Side-chain replacements in an antibody Fv against eIF1b

The site on eukaryotic translation initiation factor 1b (eIF1b) posed a mixed chemical problem: its helices and loops placed hydrophobic side chains among lysines and glutamates, so a binder had to cover greasy surface while accommodating both charges. All structures and binding effects here were predicted by computation, not measured.

Target sequence: MSTIQNLQSFDPFADATKGDDLLPAGTEDYIHIRIQQRNGRKTLTTVQGIADDYDKKKLVKAFKKKFACNGTVIEHPEYGEVIQLQGDQRKNICQFLLEVGIVKEEQLKVHGF

Starting Fv: VH: QVQLVQSGAEVKKPGSSVKVSCKASGGTLRESKVSWVRQAPGQGLEWMGWILPIIDTTNYAQKFQGRVIITADESSNTAYMELNSLKSEDTAVYYCAKQIAIRDSDSGEPLGPVLGIWGQGTMVTVSS VL: DIVLTQTPLSLPVSLGDQASISCRSSQSLVDSLGNTYLHWYLQKPGQSPKLLIYKASNRFSGVPDRFSGSGSGTDFTLKISRVEAEDLGVYFCSQDINHDSITFGAGTKLELK

A model of the two together, with the target as the first chain:
Amino acid sequence: MSTIQNLQSFDPFADATKGDDLLPAGTEDYIHIRIQQRNGRKTLTTVQGIADDYDKKKLVKAFKKKFACNGTVIEHPEYGEVIQLQGDQRKNICQFLLEVGIVKEEQLKVHGF
Amino acid sequence: QVQLVQSGAEVKKPGSSVKVSCKASGGTLRESKVSWVRQAPGQGLEWMGWILPIIDTTNYAQKFQGRVIITADESSNTAYMELNSLKSEDTAVYYCAKQIAIRDSDSGEPLGPVLGIWGQGTMVTVSS
Amino acid sequence: DIVLTQTPLSLPVSLGDQASISCRSSQSLVDSLGNTYLHWYLQKPGQSPKLLIYKASNRFSGVPDRFSGSGSGTDFTLKISRVEAEDLGVYFCSQDINHDSITFGAGTKLELK
């Protein structure tokens, strides 16, 4: 896990609260897929809103193996369990979640262009 | 193409349990929901639940909650359904069925899965 | 639970007849993007069910073009333009629009007069 150290201290939503990706209160529950790129740092992809009945630690394990990337589950005070993956994994995540039937297309919101 | 082969017919007494196996060949079960569906003699189809093996997640129909256990073994590419506290009403053919991914033929984008591959069925008879 | 009501439950035919089977859902099976979650299966005597039509109107691989599906919202129809002997059996509609649970209609037995 040396390539994703200290992810627990990192707030993947810091830029979202300051930027255009913040959704208004009362927005329907979507699965949000975001990227974050900071000066001098690798791109991270976050996945927010996967239903609690899915084991996100096992899901991250599957993503790491299938996408050949590092990743972890973080706890966010507002959003609960959030998946973080190294790199821009937005397309890979969407394809996987749709193919296995964890989400429907109408539930997905992809951010960060 | 994926094929699903189920274990053989079983005769059980009331109050006992049954565990039916469903082995895949020609592809993996790992990244697909595998459902169990039963059919009592002369009756329709009744969905019991599914497992998504890659993340070991299950979802059971309310009628079977507490009596059914669905598992998968990735190393043997086999799914299992165990039904406990058997009654005569549980006499049925039990099918496993695998979801397949459907894609838009033009764009190649996923359209979501559909239940497309079925095992041959396993007759379970519960009689005293 | 979403209830699927098939009519008729028994459909006697002669070979070469047209056949029409109805499936009515207690709730809409169309999502906000227009995707439809209604599927048709044929179970021939002594066999497991086989997929015929997915997403209301799409023929599965190897299904003859005499089979067609139509409908939207809550009302769906399977038609067979010219019944052949191998078409005899029980036809089931199914739905999987919500929470990855599946329900089936009671079935329509297509049989010779």

Numbering runs sequentially along each chain, not by an antibody scheme. Binder residues carry VH or VL; unprefixed residues belong to the target.

Carrying VH Leu52Tyr + Thr57Ile + Gly112Leu, the first variant was predicted to attach far less firmly than the starting design. In CDR-H2, VH Leu52 had rested against Val100 and Ile102, and VH Thr57 against Tyr54, while VH Gly112 in CDR-H3 grazed Leu98. All three replacements added bulk, so crowding was plausible, but no reliable complex emerged to confirm it.

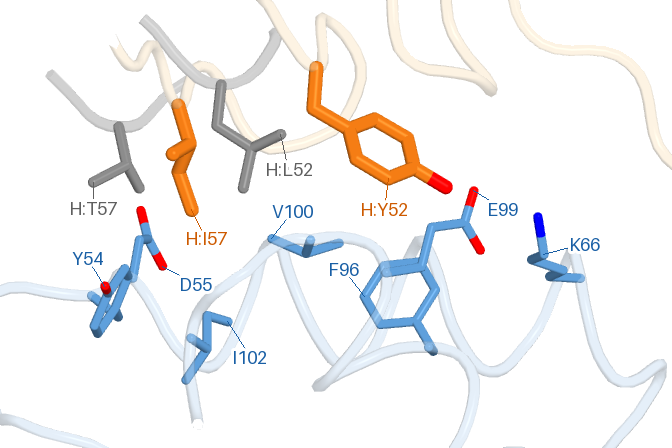
VH Leu52Tyr and Thr57Ile near target Tyr54, Val100 and Ile102, with old side chains gray, new ones orange and target residues blue. Each close-up shows one of several predicted models, with close polar atoms joined by dashes; some don't hold up in repeat predictions, and the text doesn't count them.

Due to VH Thr58Ile, the predicted interaction was essentially undisturbed. Neither side chain at this CDR-H2 position kept steady contact with the target, and the starting design stayed.

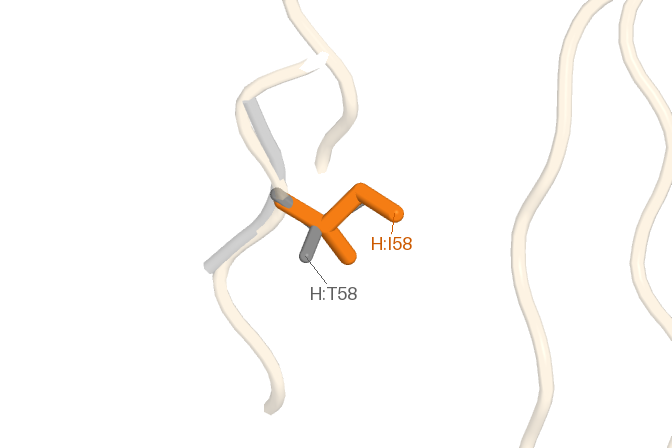
VH Thr58Ile, with no target residue close enough to draw.

What was modeled next was VH Ile55Arg, and it appeared to impair binding severely. The isoleucine had nestled against Tyr54, Lys58 and Leu59, whereas the variant had no dependable pose. A long cation probably suited neither that hydrophobic surface nor the neighboring lysine.

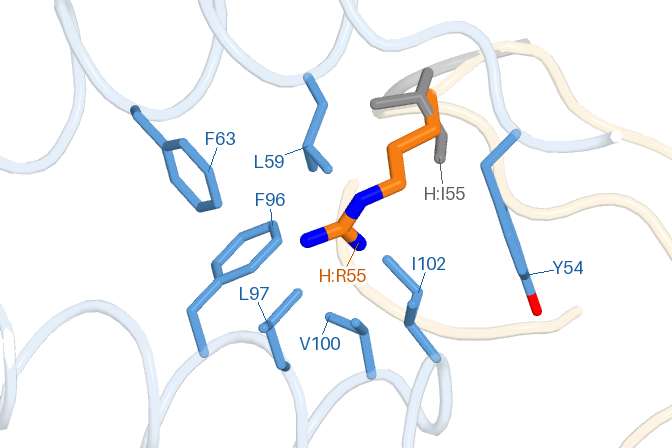
VH Ile55Arg laid onto the earlier pose, near target Tyr54, Leu59 and Phe96.

With VH Arg103Tyr + Gly112Arg and VL Asn35Phe, the binder was expected to hold less firmly. VH Tyr103 offered Glu99 a hydrogen bond in place of a salt bridge, and VH Ala101 lost contact with that glutamate as VH Pro113 gained it. VH Arg112 lay against Lys104, and VL Phe35 pressed more closely on Glu105. Losing an ion pair while bringing two cations together may have outweighed the added packing.

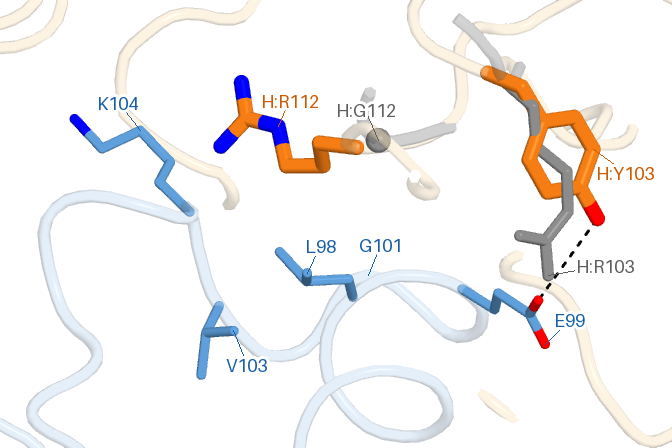
VH Gly112Arg and Arg103Tyr near target Glu99 and Lys104.

Due to VH Thr57Asp + Ala101Ser and VL Leu33Glu, the modeled interaction was badly undermined. The original residues had touched Tyr54, Glu99 and the Glu105/Glu106 pair, respectively; the variant's placement was uncertain. Another acid beside those paired glutamates was a reasonable suspect, though its effect was not isolated.

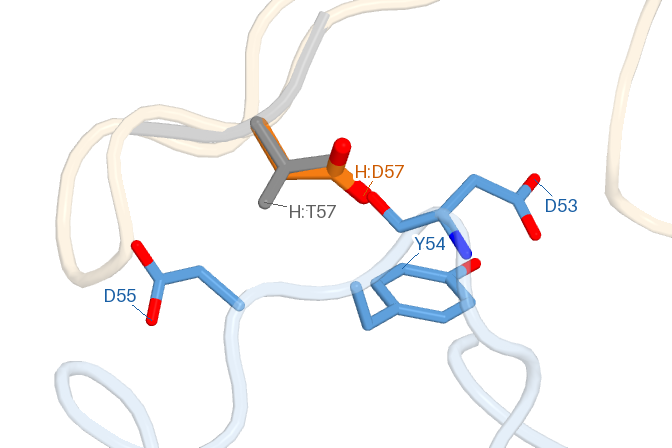
VH Thr57Asp laid onto the earlier pose, near target Asp53, Tyr54 and Asp55.

The next round modeled VH Pro110Asp, which appeared to weaken binding greatly. This CDR-H3 proline had covered Gln95, Leu98 and Glu99. Aspartate gave up that packing and put a negative charge near Glu99, probably costing more than a new hydrogen bond from VL His99 to the Lys104 backbone repaid.

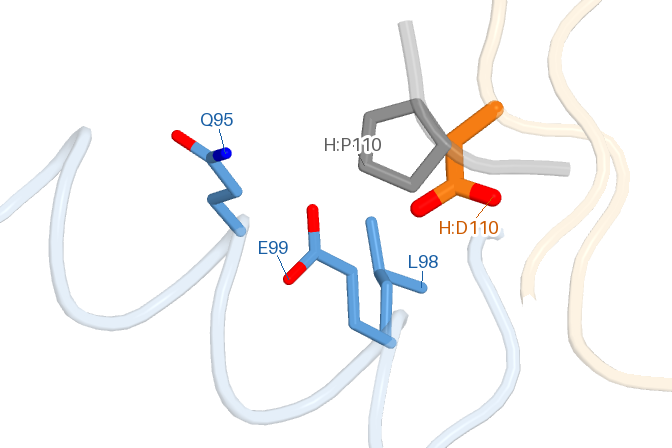
VH Pro110Asp near target Gln95, Leu98 and Glu99.

Carrying VH Ile55Tyr and VL Ser32Asp + Leu33Gln, the Fv was predicted to attach much more weakly, and it found no trustworthy orientation. In CDR-L1, VL Ser32 had hydrogen bonded to Glu106, which an aspartate might repel, and VL Leu33 had leaned on Glu105 and Glu106. Tyrosine may also have been too large for the spot beside Leu59.

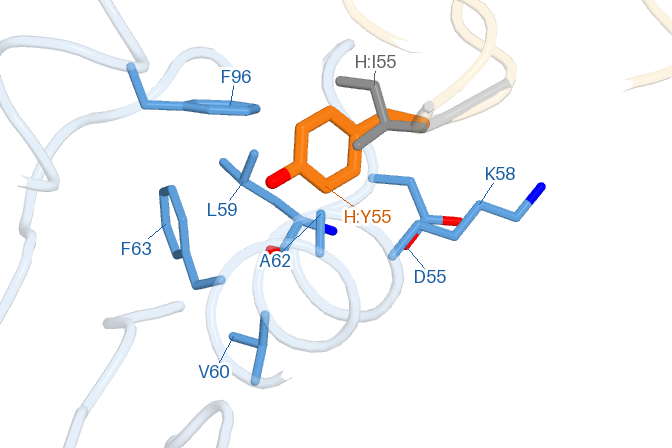
VH Ile55Tyr laid onto the earlier pose, near target Lys58, Leu59 and Phe96.

Due to VH Leu52Arg and VL Ser32Thr + Leu33Met, the computed interaction was greatly weakened, leaving no convincing complex to inspect. The VL replacements were conservative, so suspicion fell on arginine facing the nonpolar Val100 and Ile102. Like the earlier tyrosine, it was larger and more polar than leucine, but neither was tested alone.

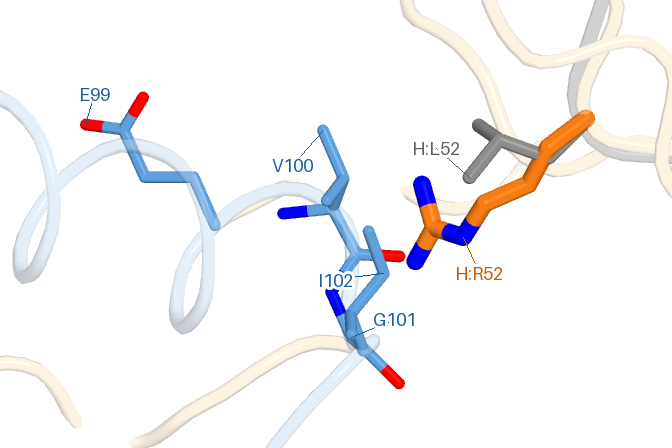
VH Leu52Arg laid onto the earlier pose, near target Val100 and Ile102.

Modeled next was VH Asp56Glu + Thr57Ala + Thr58Ile, which appeared to enhance binding and became the best design so far. VH Glu56 kept the packing and salt bridge with Lys58, VH Ala57 still touched Tyr54, and VH Ile58 stayed clear of the target. VH Leu52 lost Ile102, so the contacts did not explain the gain. Since VH Thr58Ile alone had been neutral, a longer acid or a smaller neighbor for Tyr54 may have fitted more comfortably.

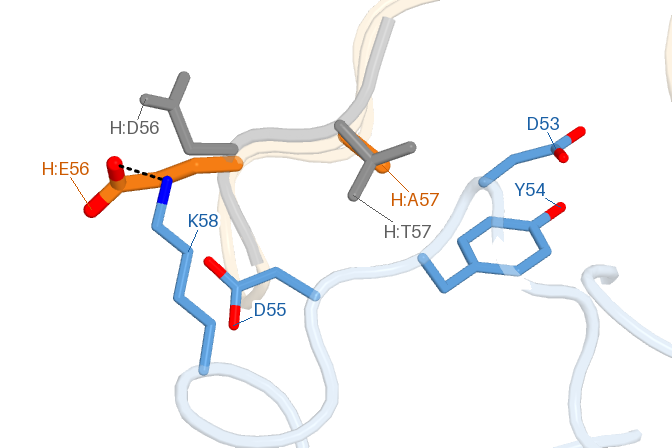
VH Asp56Glu and Thr57Ala near target Tyr54 and Lys58.

Carrying VH Ala57Gly, that new design was expected to attach far less firmly. Removing the methyl group ended this position's contact with Tyr54, although VH Leu52 regained Ile102. The loss of packing, perhaps with a floppier CDR-H2, was the likely cost, and alanine stayed.

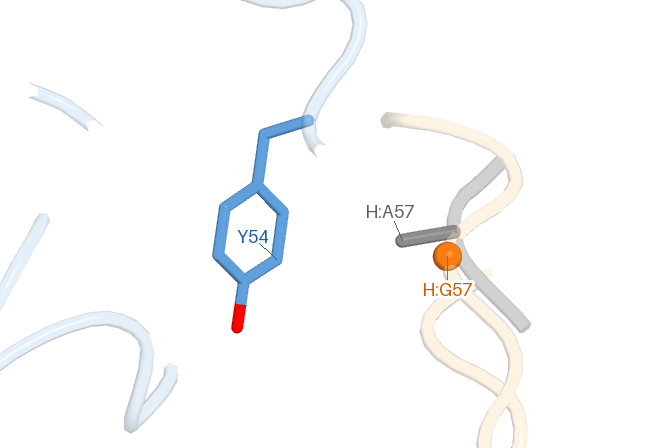
VH Ala57Gly beside target Tyr54.

Due to VH Pro110Val and VL Asn98Thr + His99Pro, the predicted interaction was reinforced, and all three were carried forward. VH Val110 packed against Leu98 and Glu99 but not Gln95. In CDR-L3, VL Thr98 only brushed Lys104, as asparagine had. VL Pro99 kept Ile102 and Lys104 while giving up histidine's Val103 contact and hydrogen bond to the Gly101 backbone. A backbone hydrogen bond to Lys104 shifted from VL Ile97 to VL Asp96, and VH Gln99 gained a bond to the Glu99 backbone. The loops may have settled better, but no single replacement could be credited.

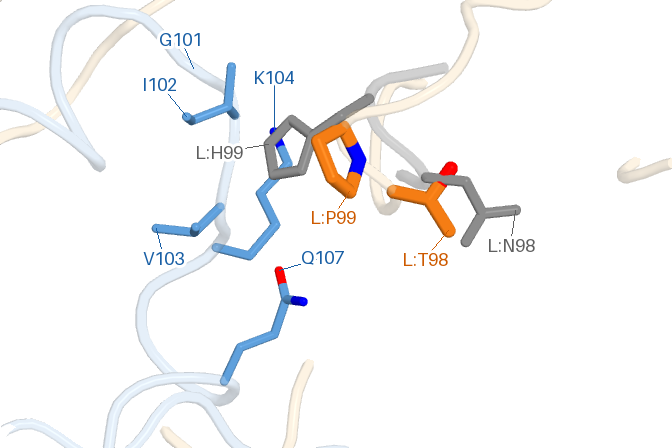
VL His99Pro and Asn98Thr near target Ile102, Val103 and Lys104.

What was modeled then was VH Arg103Pro + Val110His and VL Asp96Ser, and it appeared to impair binding sharply. The salt bridges from VH Arg103 to Glu99 and VL Asp96 to Lys104 both vanished, and VH His110 hardly reached Leu98. VL Ile97 recovered its bond to Lys104, apparently poor compensation for the lost ion pairs and nonpolar packing.

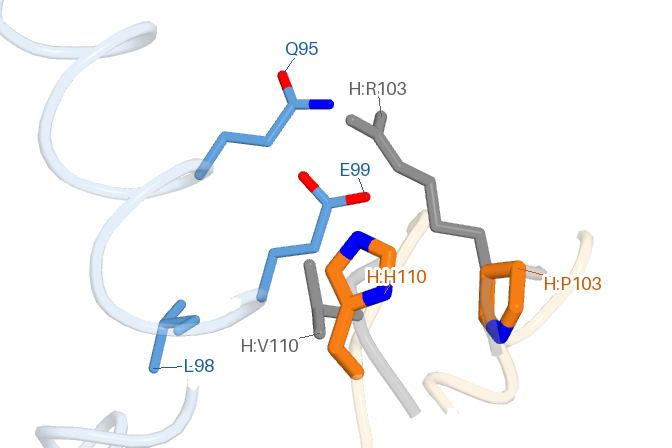
VH Val110His and Arg103Pro near target Gln95, Leu98 and Glu99.

Carrying VH Pro113Thr, the binder was predicted to attach more firmly, making this the best design so far. Proline had lain against Gly101; threonine lay against Glu99. VH Gln99 lost its hydrogen bonds to the Glu99 and Val100 backbone, but VH Glu109 now packed against Lys91 and Gln95 and formed a salt bridge with Lys91. Removing the ring's constraint may have let CDR-H3 reach farther along that helix.

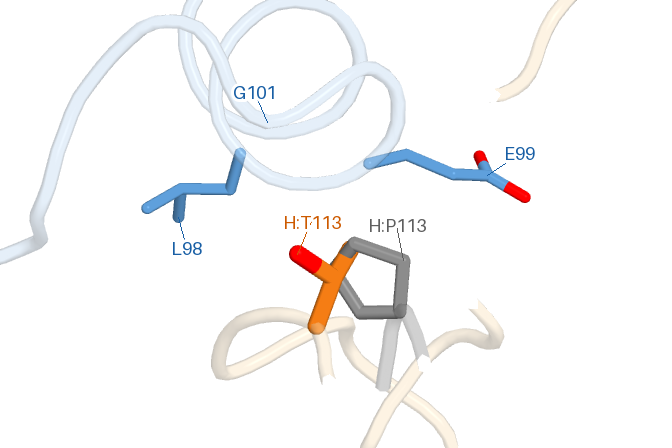
VH Pro113Thr near target Leu98, Glu99 and Gly101.

Due to VL Ser32His, the modeled interaction was little changed, and serine was retained. Histidine kept the backbone hydrogen bond to Glu106 but lost serine's side-chain bond, suggesting that the hydroxyl contributed little.

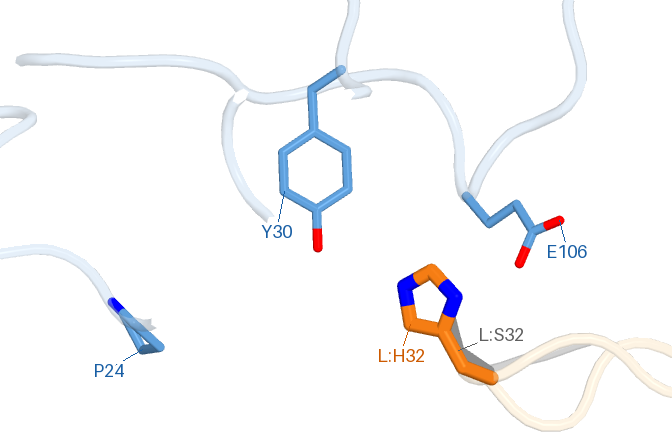
VL Ser32His near target Tyr30 and Glu106.

The following round modeled VL Asp31Ser + Ser32Arg + Asp100Thr, which appeared to leave binding about the same and was not kept. VL Ser31 replaced a like-charge encounter with Glu106 by a hydrogen bond. VL Arg32 packed against and bonded to Tyr30 and Glu106, the latter through the target's backbone. VL Asn35 and VL Tyr37 also bonded to Glu106, while VL position 100 remained out of contact. These extra bonds brought no evident gain, perhaps because water competed for the same groups.

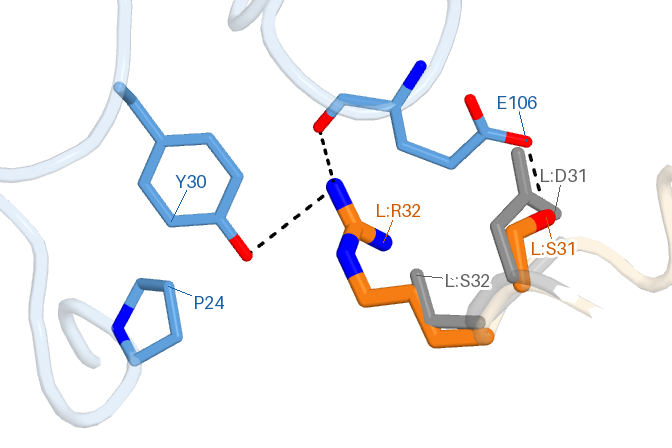
VL Ser32Arg and Asp31Ser near target Tyr30 and Glu106.

With VH Lys33Pro + Glu56Asp and VL Pro99His, the Fv was expected to hold far less firmly. In CDR-H1, VH Lys33 had packed against Gly101 and hydrogen bonded to its backbone; proline, unable to donate that bond, touched Val100 instead. VH Asp56 still paired with Lys58, and VL His99 kept Ile102 but lost Lys104. Those two were reversions to starting residues, which made the lysine's loss a plausible but unproven main cause.

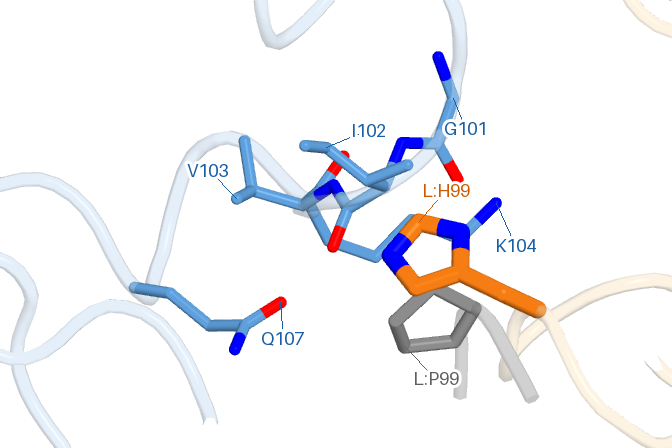
VL Pro99His near target Gly101, Ile102 and Lys104.

Due to VL Asp100Thr, the predicted interaction was practically undisturbed, and aspartate stayed. It had made no lasting contact, and threonine merely skimmed Tyr54 while VL Pro99 picked up Val103, apparently too little to matter.

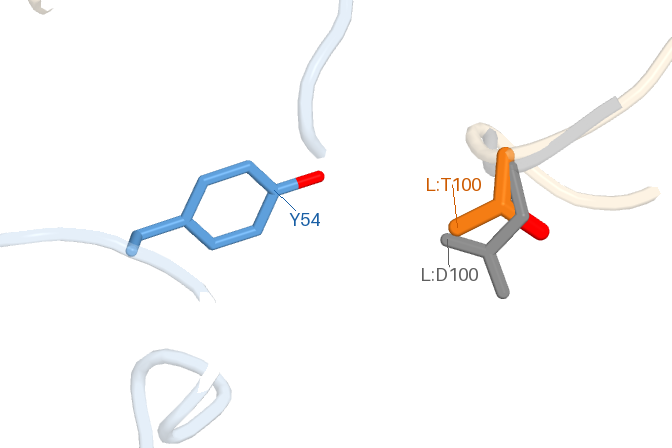
VL Asp100Thr near target Tyr54.

The overall best design combined VH Asp56Glu + Thr57Ala + Thr58Ile + Pro110Val + Pro113Thr with VL Asn98Thr + His99Pro. It was predicted to bind far better than the start, through a confidently modeled interface.

Final Fv: VH: QVQLVQSGAEVKKPGSSVKVSCKASGGTLRESKVSWVRQAPGQGLEWMGWILPIIEAINYAQKFQGRVIITADESSNTAYMELNSLKSEDTAVYYCAKQIAIRDSDSGEVLGTVLGIWGQGTMVTVSS VL: DIVLTQTPLSLPVSLGDQASISCRSSQSLVDSLGNTYLHWYLQKPGQSPKLLIYKASNRFSGVPDRFSGSGSGTDFTLKISRVEAEDLGVYFCSQDITPDSITFGAGTKLELK

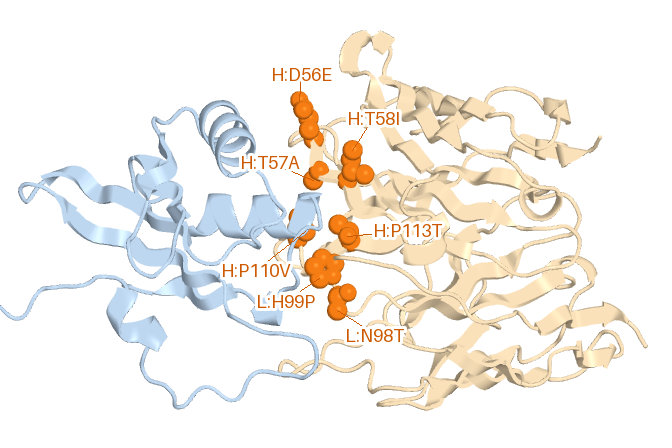
The final complex, with the target pale blue, the binder pale orange and side chains differing from the start as orange spheres.

The predictions favored compact nonpolar side chains against the target's hydrophobic surface: VH Leu52 on Val100, VH Ile54 on Ala62 and Phe96, VH Ile55 on Tyr54 and Leu59, VH Ala57 on Tyr54, VH Val110 on Leu98 and VL Pro99 on Ile102. Around these sat complementary charges, with VH Glu31, VH Glu56, VH Glu109 and VL Asp96 facing Lys66, Lys58, Lys91 and Lys104, respectively, and VH Arg103 facing Glu99. VH Lys33 supplied a donor to the Gly101 backbone, and threonine was preferred to proline at VH 113.

The clearest things to avoid, each predicted from a single replacement, were arginine at VH 55, glycine at VH 57 and aspartate at VH 110. Bulky polar residues at VH 52 and the loss of salt bridges or of VH Lys33 also looked unfavorable, though only in combinations. VH 58, VL 32 and VL 100 tolerated some variation, and extra hydrogen bonds around Glu106 offered no predicted advantage.